# Shaping a helical minibinder against a bacterial transcriptional regulator

Target sequence: MPKLDLSQIEPHIGSNYPAPFDTPCKARSGLRLSEAGEVTQFGANLMTLSPGAWSSQRHHHSTEDEIVMIISGHPTLYESSTGVPLSPGDVTVHPMGNGIGHHMKNETDADVIYLVVGGRNPETDSAVYPDIDLDLPANGTPDRIYQHKDGTPY

Starting binder: SEEERKKEKALRTASRLLAEALYIYVESKDYKKVSELLDRAEAIYRKYGNISIALALVVALKRRVAKKQ

Modelled complex:
């Protein structure tokens, strides 16, 4: 069916970050729309941040652009220590390769819901996490592995 | 208005219930408690209806939790 039944999509809860970096993302959940709809050229996720949750660790991508649209709630965007409060209907854009780490935090007492659309280049994309000892380097396969910044595994 | 304030308070309560359910799901895996919290959040979202995405997420989470029991 071309119209997705969102209630039938298997939810993703939390994150796949190694401990302790998963802690701020535990109240994050998402519906992977592109996978549910067999859309393959990009990823699209409908994300919910319960109060206190982060969208992710602060990061940037080498070959995957990202666009975010806020559907509900008021998250704060961080590209530096200074936050930018967002409202429903606001759009943020994060071009690949610009080296500017980003993430959002739900610092309110209501749910935040947003759509994120991004490139899907798992063989070539690297994600860099400026604040923590975590890297996700490209390895030429779709199965990337989190590691320490010195290249050793977790 | 008073009705808008009542709705906003209820929705904040639903958000806290959902957050608590997710933390319990991840940390203690008390799926019975998670299900109870999700039921309460669902009731609020159904009553105030204009947040169909949150309701769909809660329904999907209840399905996941039911498979764990």
């Amino acid at each position: 069916m071309p119209k997705l039944d969102l209630s039938q999509i298997e939810p993703h809860i939390g994150s796949n970050y190694p401990a302790p970096f998963d802690t701020p993302c535990k109240a994050r959940s998402g519906l992977r729309l592109s996978e549910a709809g067999e859309v393959t050229q990009f990823g699209a996720n409908l994300m919910t941040l319960s109060p206190g949750a982060w969208s992710s660790q602060r990061h940037h991508h080498s070959t995957e652009d990202e666009i975010v649209m806020i559907i509900s709630g008021h998250p704060t965007l961080y590209e530096s220590s200074t936050g930018v409060p967002l409202s429903p209907g606001d759009v943020t854009v994060h071009p690949m390769g610009n080296g500017i780490g980003h993430h959002m935090k739900n610092e309110t007492d209501a749910d935040v819901i947003y759509l994120v659309v991004g490139g899907r280049n798992p063989e070539t994309d690297s994600a860099v996490y400026p604040d923590i000892d975590l890297d996700l380097p490209a390895n030429g396969t779709p199965d990337r592995i989190y590691q320490h910044k010195d290249g050793t595994p977790y | 208005s008073e009705e808008e304030r009542k709705k906003e308070k209820a929705l904040r309560t639903a958000s806290r219930l959902l957050a608590e359910a997710l933390y319990i799901y991840v940390e203690s895996k008390d799926y019975k408690k998670v299900s109870e919290l999700l039921d309460r959040a669902e009731a609020i979202y159904r009553k105030y209806g204009n947040i169909s995405i949150a309701l769909a997420l809660v329904v999907a989470l209840k399905r996941r939790v039911a498979k764990k029991q």

The target was a bacterial transcriptional regulator, and the binder a helical miniprotein of 69 residues. The site took in a stretch of the target from Leu6 to Gly14, a segment from Lys26 to Leu31, strand residues such as Leu46 and Thr48, and loops carrying Pro51 and Asp109 to Asp111.

All structures and binding effects described here were computed, and none was measured. Each mutant was built on the best design so far, called the reference, and compared with it. The first reference was the starting binder, which the model could not place on the target with confidence.

## The binder's first and third helices

A60S, in helix 3, was predicted to come out about level with the reference. Adding a hydroxyl to this small side chain left the binder's placement as uncertain as before, and Ala60 stayed.

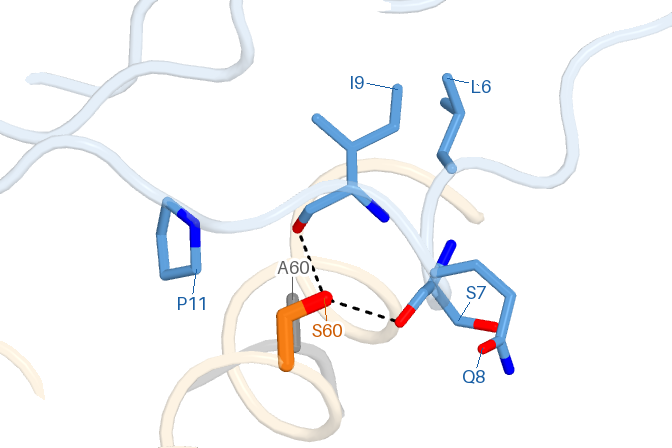
A60S near the target's Leu6, Ser7 and Pro11, with the old side chain in gray, the new one in orange and target residues in blue. Only one of the repeated predictions is pictured each time, with dashes for its possible hydrogen bonds; a bond that most other predictions lack is treated as absent in the text.

With V59L and A60Y together, binding dropped, per the model. Both substitutions added bulk to helix 3, but neither design had a reliable pose, so there were no contacts to explain the loss.

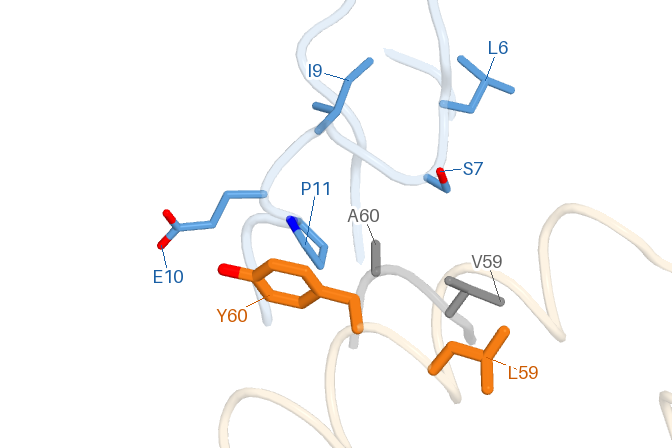
V59L and A60Y with the target's Leu6, Ser7, Glu10 and Pro11.

Compared with the reference, the binder carrying L18F showed a loss of predicted affinity. An aromatic ring at this helix 1 position did not settle the binder onto the target, and the reason for the decline remained unclear.

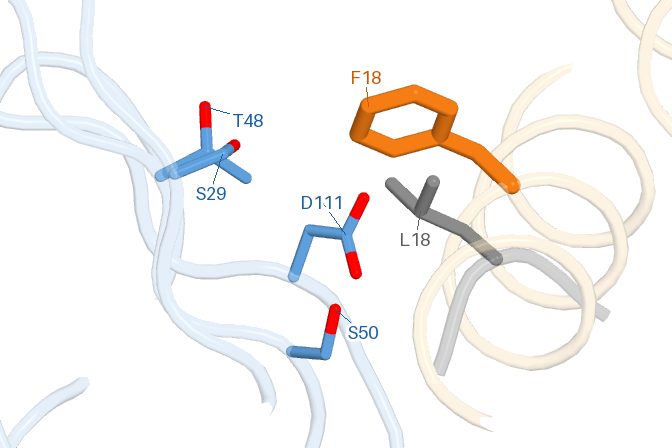
L18F with the target's Ser29, Thr48, Ser50 and Asp111.

## Helix 1 and the target's Ile13 and Lys26

According to the structural model, V26L greatly increased binding. The binder now took up a well-defined position, with its Leu26 resting against the target's Ile13 and Lys26. Leucine reaches one carbon further than valine and suits helices better, and that reach probably let it join the isoleucine and the greasy stem of the lysine in one nonpolar patch. This mutant became the reference.

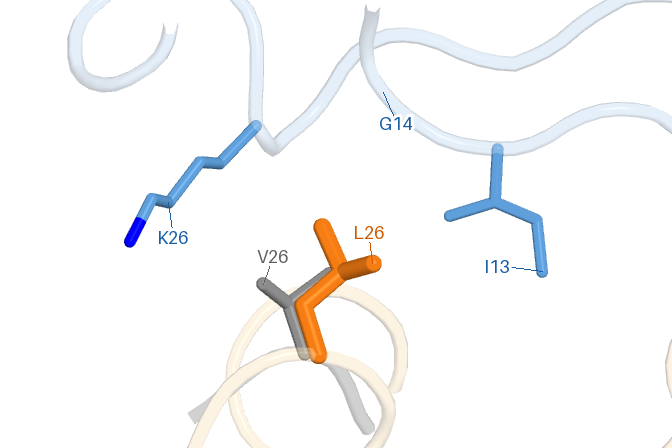
V26L with the target's Ile13, Gly14 and Lys26.

L26A was expected to fall far behind the new reference. Alanine still touched the target's Lys26 but no longer reached Ile13, and the binder's Leu22 lost contact with the target's Ser29. Shortening one side chain seemed to loosen the packing around it too.

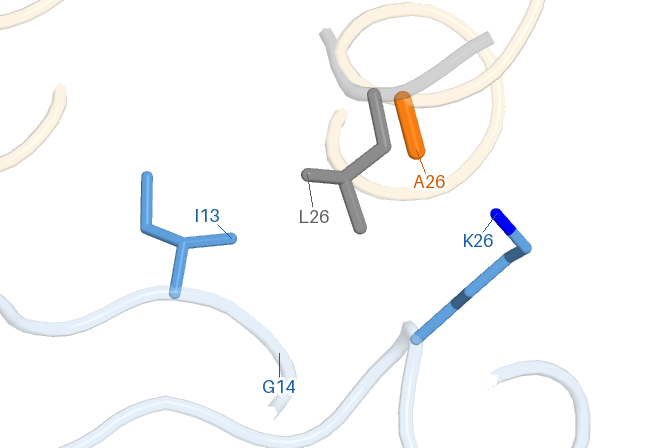
L26A with the target's Ile13, Gly14 and Lys26.

Next came A19G with E27Q, and modelled binding fell sharply. The binder's Ala19 had only grazed the target's Ser50 and Pro51, while its Glu27 had formed a salt bridge with the target's Lys26. The mutant could not be placed reliably. Glutamine lacks the charge for that bridge and glycine tends to destabilize helices, so either could have been responsible.

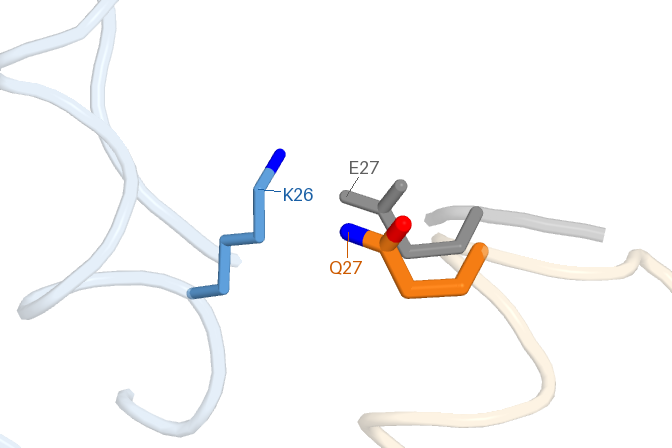
E27Q with the target's Lys26.

## Helix 3 and its neighbors across the site

Relative to the reference, the binder carrying L57A and L61M suffered a large loss of predicted affinity. Its Leu57 had lain against the target's Ser29, Leu31 and Thr48, and its Leu61 against Pro11 and Ile13. With one shortened and the other made more flexible, no dependable pose remained. Lost packing was a plausible cause, though the pair could not be separated.

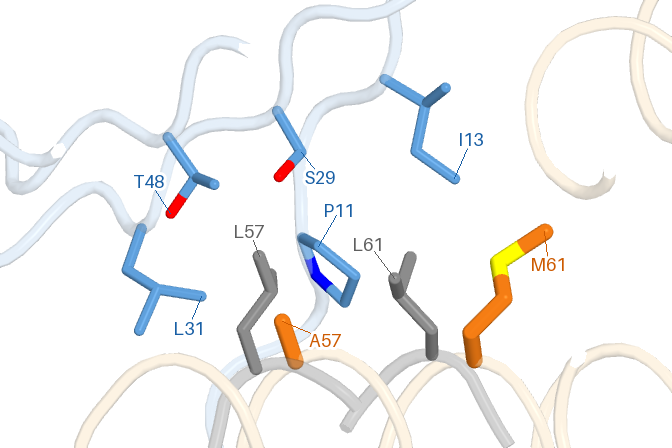
L57A and L61M with the target's Pro11, Ile13, Ser29, Leu31 and Thr48.

In the structural model, L57M with R64L left binding essentially unaffected. Met57 kept the target's Ser29 and Leu31 and traded Thr48 for Gly30. Leu64 still lay against the target's Glu10 and Pro11, but gave up arginine's salt bridge to the former and its hydrogen bond to the backbone of the latter. The binder's Leu22 also slipped off the target's Ser29. Those polar bonds were apparently dispensable, or their loss was offset. The reference did not change.

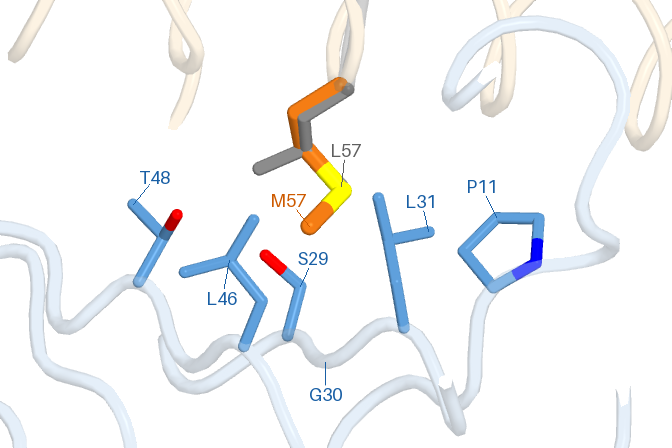
L57M with the target's Ser29, Gly30, Leu31 and Thr48.

If tested, V59F would be expected to trail the reference by a wide margin. The binder's Val59 had sat against the target's Ser7, and with phenylalanine there the model lost confidence in the pose. As this was a lone substitution, it suggested that the position had little room for a ring.

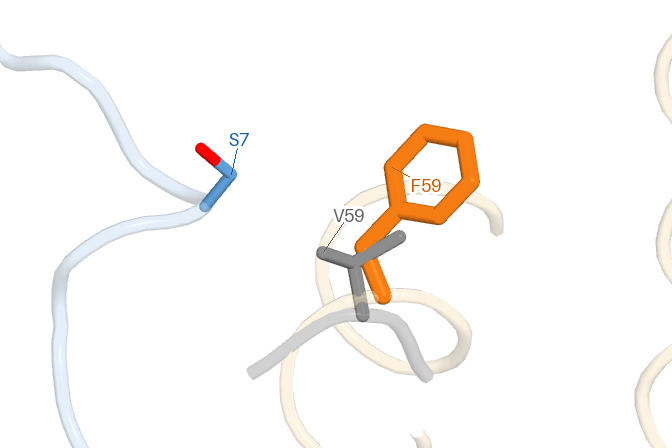
V59F with the target's Ser7.

L22I was tried with A54E, and computed binding dropped steeply. The binder's Leu22 had nestled among the target's Ile13, Ala27 and Ser29, while its Ala54 had only brushed Ile113. The mutant had no trustworthy pose. Isoleucine branches closer to the backbone than leucine, and glutamate would bring a charge near a hydrophobic residue, so both were suspects.

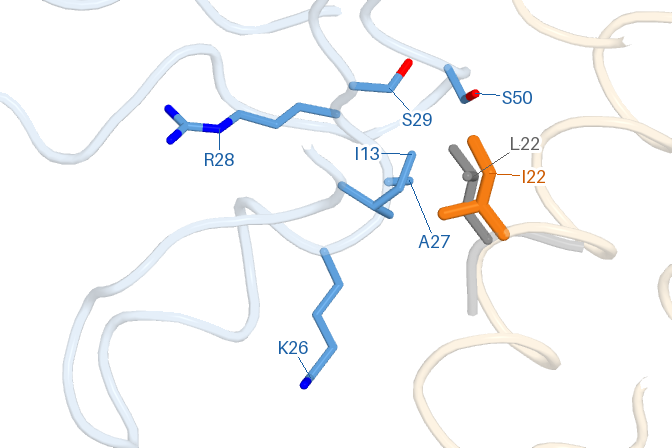
L22I with the target's Ile13, Ala27 and Ser29.

Against the reference, the binder carrying L57N and R64L showed a gain in predicted affinity. Asn57 replaced leucine's nonpolar contacts with a hydrogen bond to the target's Ser29. Leu64 again gave up arginine's polar bonds, but this time it reached the target's Ile13 as well as Glu10 and Pro11. The binder's Leu22 shifted from the target's Ser29 to Arg28.

The earlier L57M mutant had also carried R64L, so asparagine in place of methionine made the difference between the two. A small amide probably suited this hydroxyl-bearing patch better than a long nonpolar chain. Both substitutions were carried into the new reference.

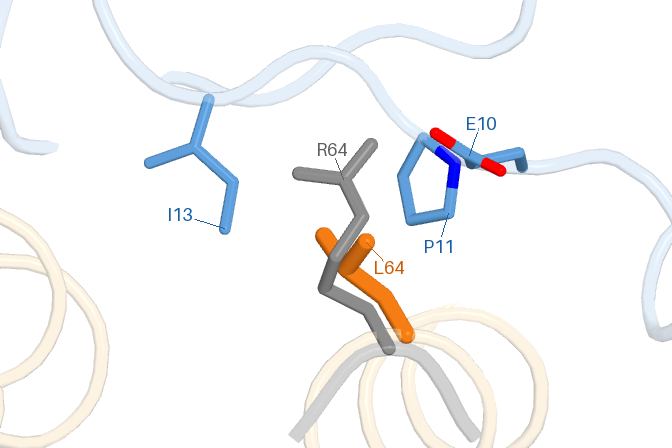
R64L with the target's Glu10, Pro11 and Ile13.

## Along the face of helix 1

The structural model indicated that R16K with L22S decreased binding. Neither arginine nor lysine at binder position 16 made a lasting contact. Leu22 had packed against the target's Ile13, Ala27 and Arg28, whereas serine only skimmed Ile13, Lys26 and Ala27, and the binder's Asn57 lost its hydrogen bond to Ser29. The contacts pointed to position 22 as the likelier cause, without isolating it.

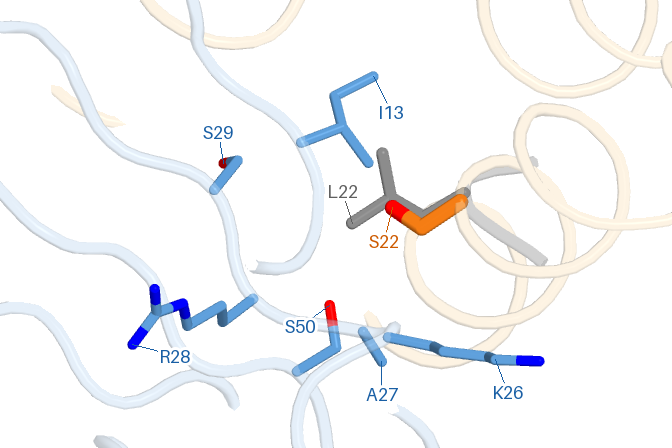
L22S with the target's Ile13, Lys26, Ala27 and Arg28.

L26A, repeated on this reference, was predicted to come out far behind. Alanine again kept the target's Lys26 and lost Ile13. Elsewhere the binder's Leu22 let go of Arg28, its Ser15 picked up Ala110, and its Arg63 moved a hydrogen bond from Gln8 to the backbone of Ser7. The binder seemed to resettle without making up for the missing packing.

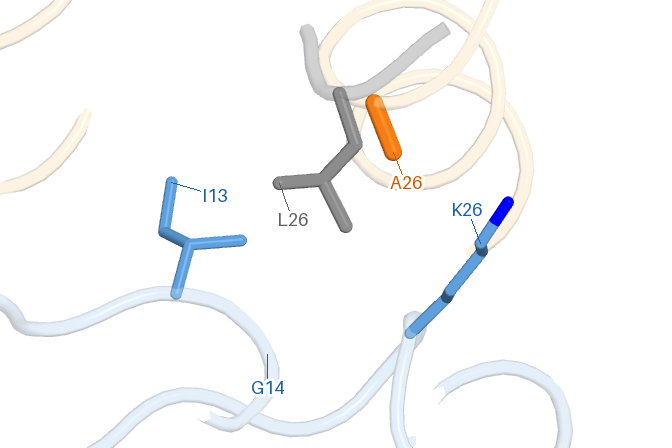
L26A with the target's Ile13, Gly14 and Lys26.

With L22Y and L26E, binding plunged, per the model. Both binder leucines had contacted the target's Ile13, and replacing them left the pose unresolved. Glutamate might have paired with the target's Lys26, but a charge and a bulky ring together probably fitted this nonpolar patch poorly.

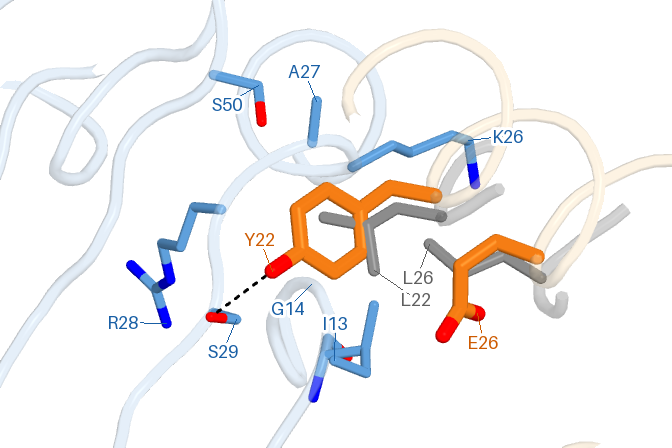
L22Y and L26E with the target's Ile13, Lys26, Ala27 and Arg28.

The binder carrying R12S and S15I showed much lower predicted affinity than the reference. Its Arg12 had formed a salt bridge with the target's Asp109, and its Ser15 had touched Pro51 and hydrogen bonded to both the side chain and backbone of Asp111. The mutant had no clear placement. Losing the charge pair, crowding the loops with isoleucine, or both could have explained it.

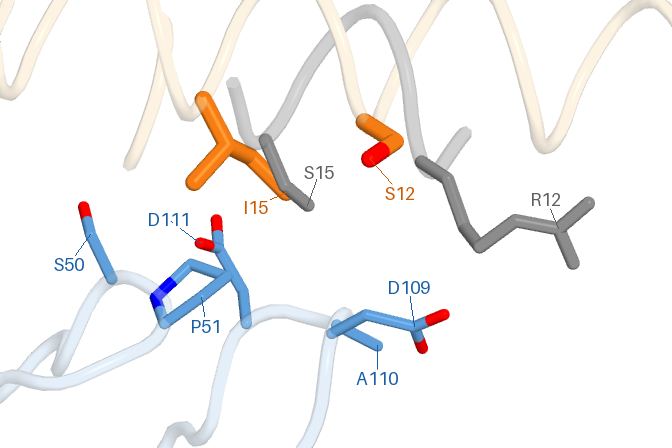
R12S and S15I with the target's Pro51, Asp109 and Asp111.

According to the model, L26V, a return to the starting residue, greatly decreased binding. Like alanine, valine touched the target's Lys26 but missed Ile13, and the same shifts followed at the binder's Ser15, Leu22 and Arg63. Being hydrophobic was apparently not enough without leucine's reach.

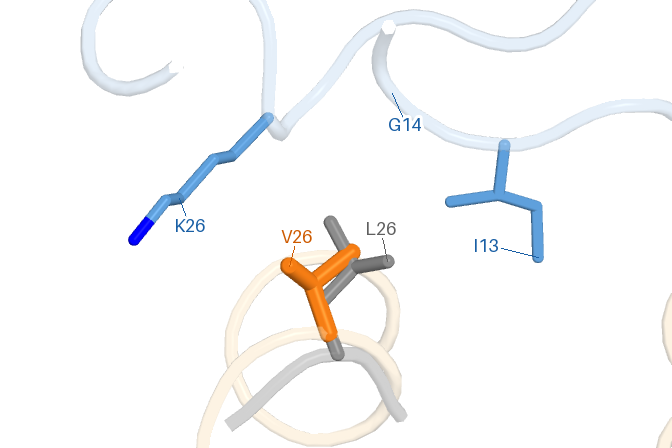
L26V with the target's Ile13, Gly14 and Lys26.

## Both helices and the rim of the site

S15A with L61I was expected to come out ahead of the reference. The binder's Ala15 gave up serine's hydrogen bonds to the target's Asp111, keeping Pro51 and adding Ala110. Ile61 held on to Pro11 but not Ile13. Meanwhile the binder's Asn57 gained a hydrogen bond to the target's Thr48, and its Leu22 lost Arg28.

Alanine's preference for helices or the better-paired asparagine may have helped, but neither substitution could be credited alone. Hydrogen bonds at an exposed edge compete with water, which may be why serine's could be spared. This mutant became the reference.

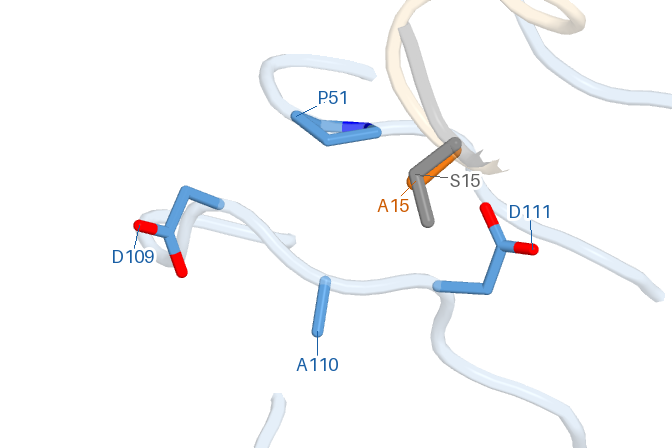
S15A with the target's Pro51, Ala110 and Asp111.

Y23F was tried with V59Y, and modelled binding fell a long way. The binder's Tyr23 had lain against the target's Lys26 and Ala27, and its Val59 against Ser7. No reliable pose survived. The earlier V59F result made the ring at position 59 the likelier cause, although removing the hydroxyl of Tyr23 may have contributed.

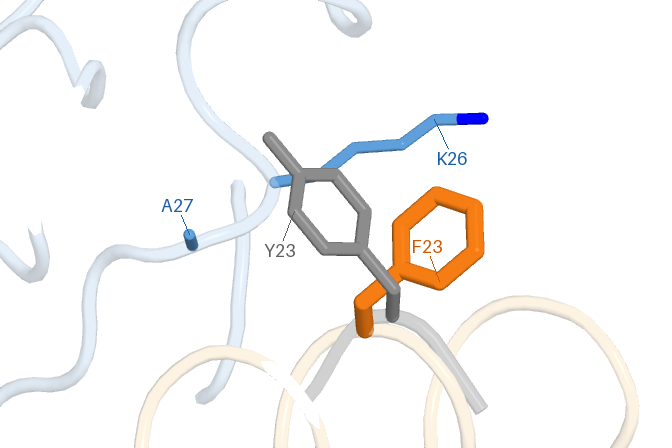
Y23F, laid onto the earlier design's pose, with the target's Lys26 and Ala27.

## The whole interface

The best design carried S15A, V26L, L57N, L61I and R64L. It was predicted to bind far better than the starting binder, with a confidently modelled interface.

Final binder: SEEERKKEKALRTAARLLAEALYIYLESKDYKKVSELLDRAEAIYRKYGNISIALANVVAIKRLVAKKQ

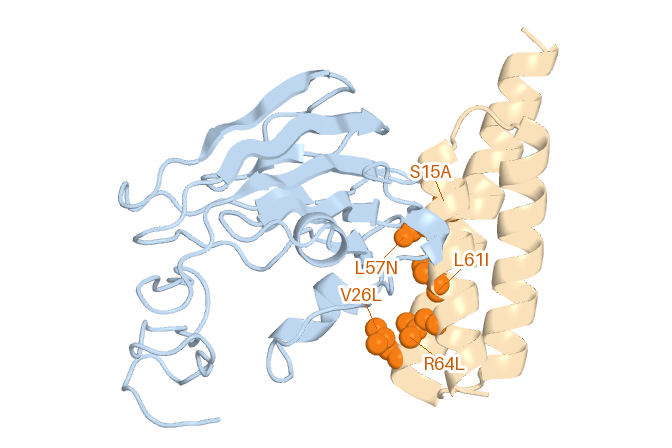
The final complex, with the target in pale blue, the binder in pale orange and the side chains that differ from the start as orange spheres.

The predictions favored a nonpolar cluster around the target's Ile13, formed by the binder's Leu22, Tyr25, Leu26 and Leu64. The firmest evidence was for leucine at position 26, where alanine and valine both fell short. Leucine also looked preferable at 22, although its alternatives were only tried in pairs.

On helix 3, the model favored asparagine at 57, hydrogen bonding to the target's Ser29 and Thr48, and a compact valine at 59 beside Ser7. The binder's Ile61 covered the target's Pro11, and its Ile53, never varied, lay against Leu46, Ile71 and Ile113. On helix 1, a small residue at 15 appeared to suit the loops at the target's Pro51 and Ala110.

Salt bridges completed the modelled interface, joining the binder's Arg12, Glu27 and Lys67 to the target's Asp109, Lys26 and Glu10 respectively, though none was tested alone. The predictions argued most clearly against a short side chain at binder position 26 or an aromatic ring at 59, and more tentatively against bulk at 15, charge in the Ile13 cluster, or removing the charges at 12 and 27.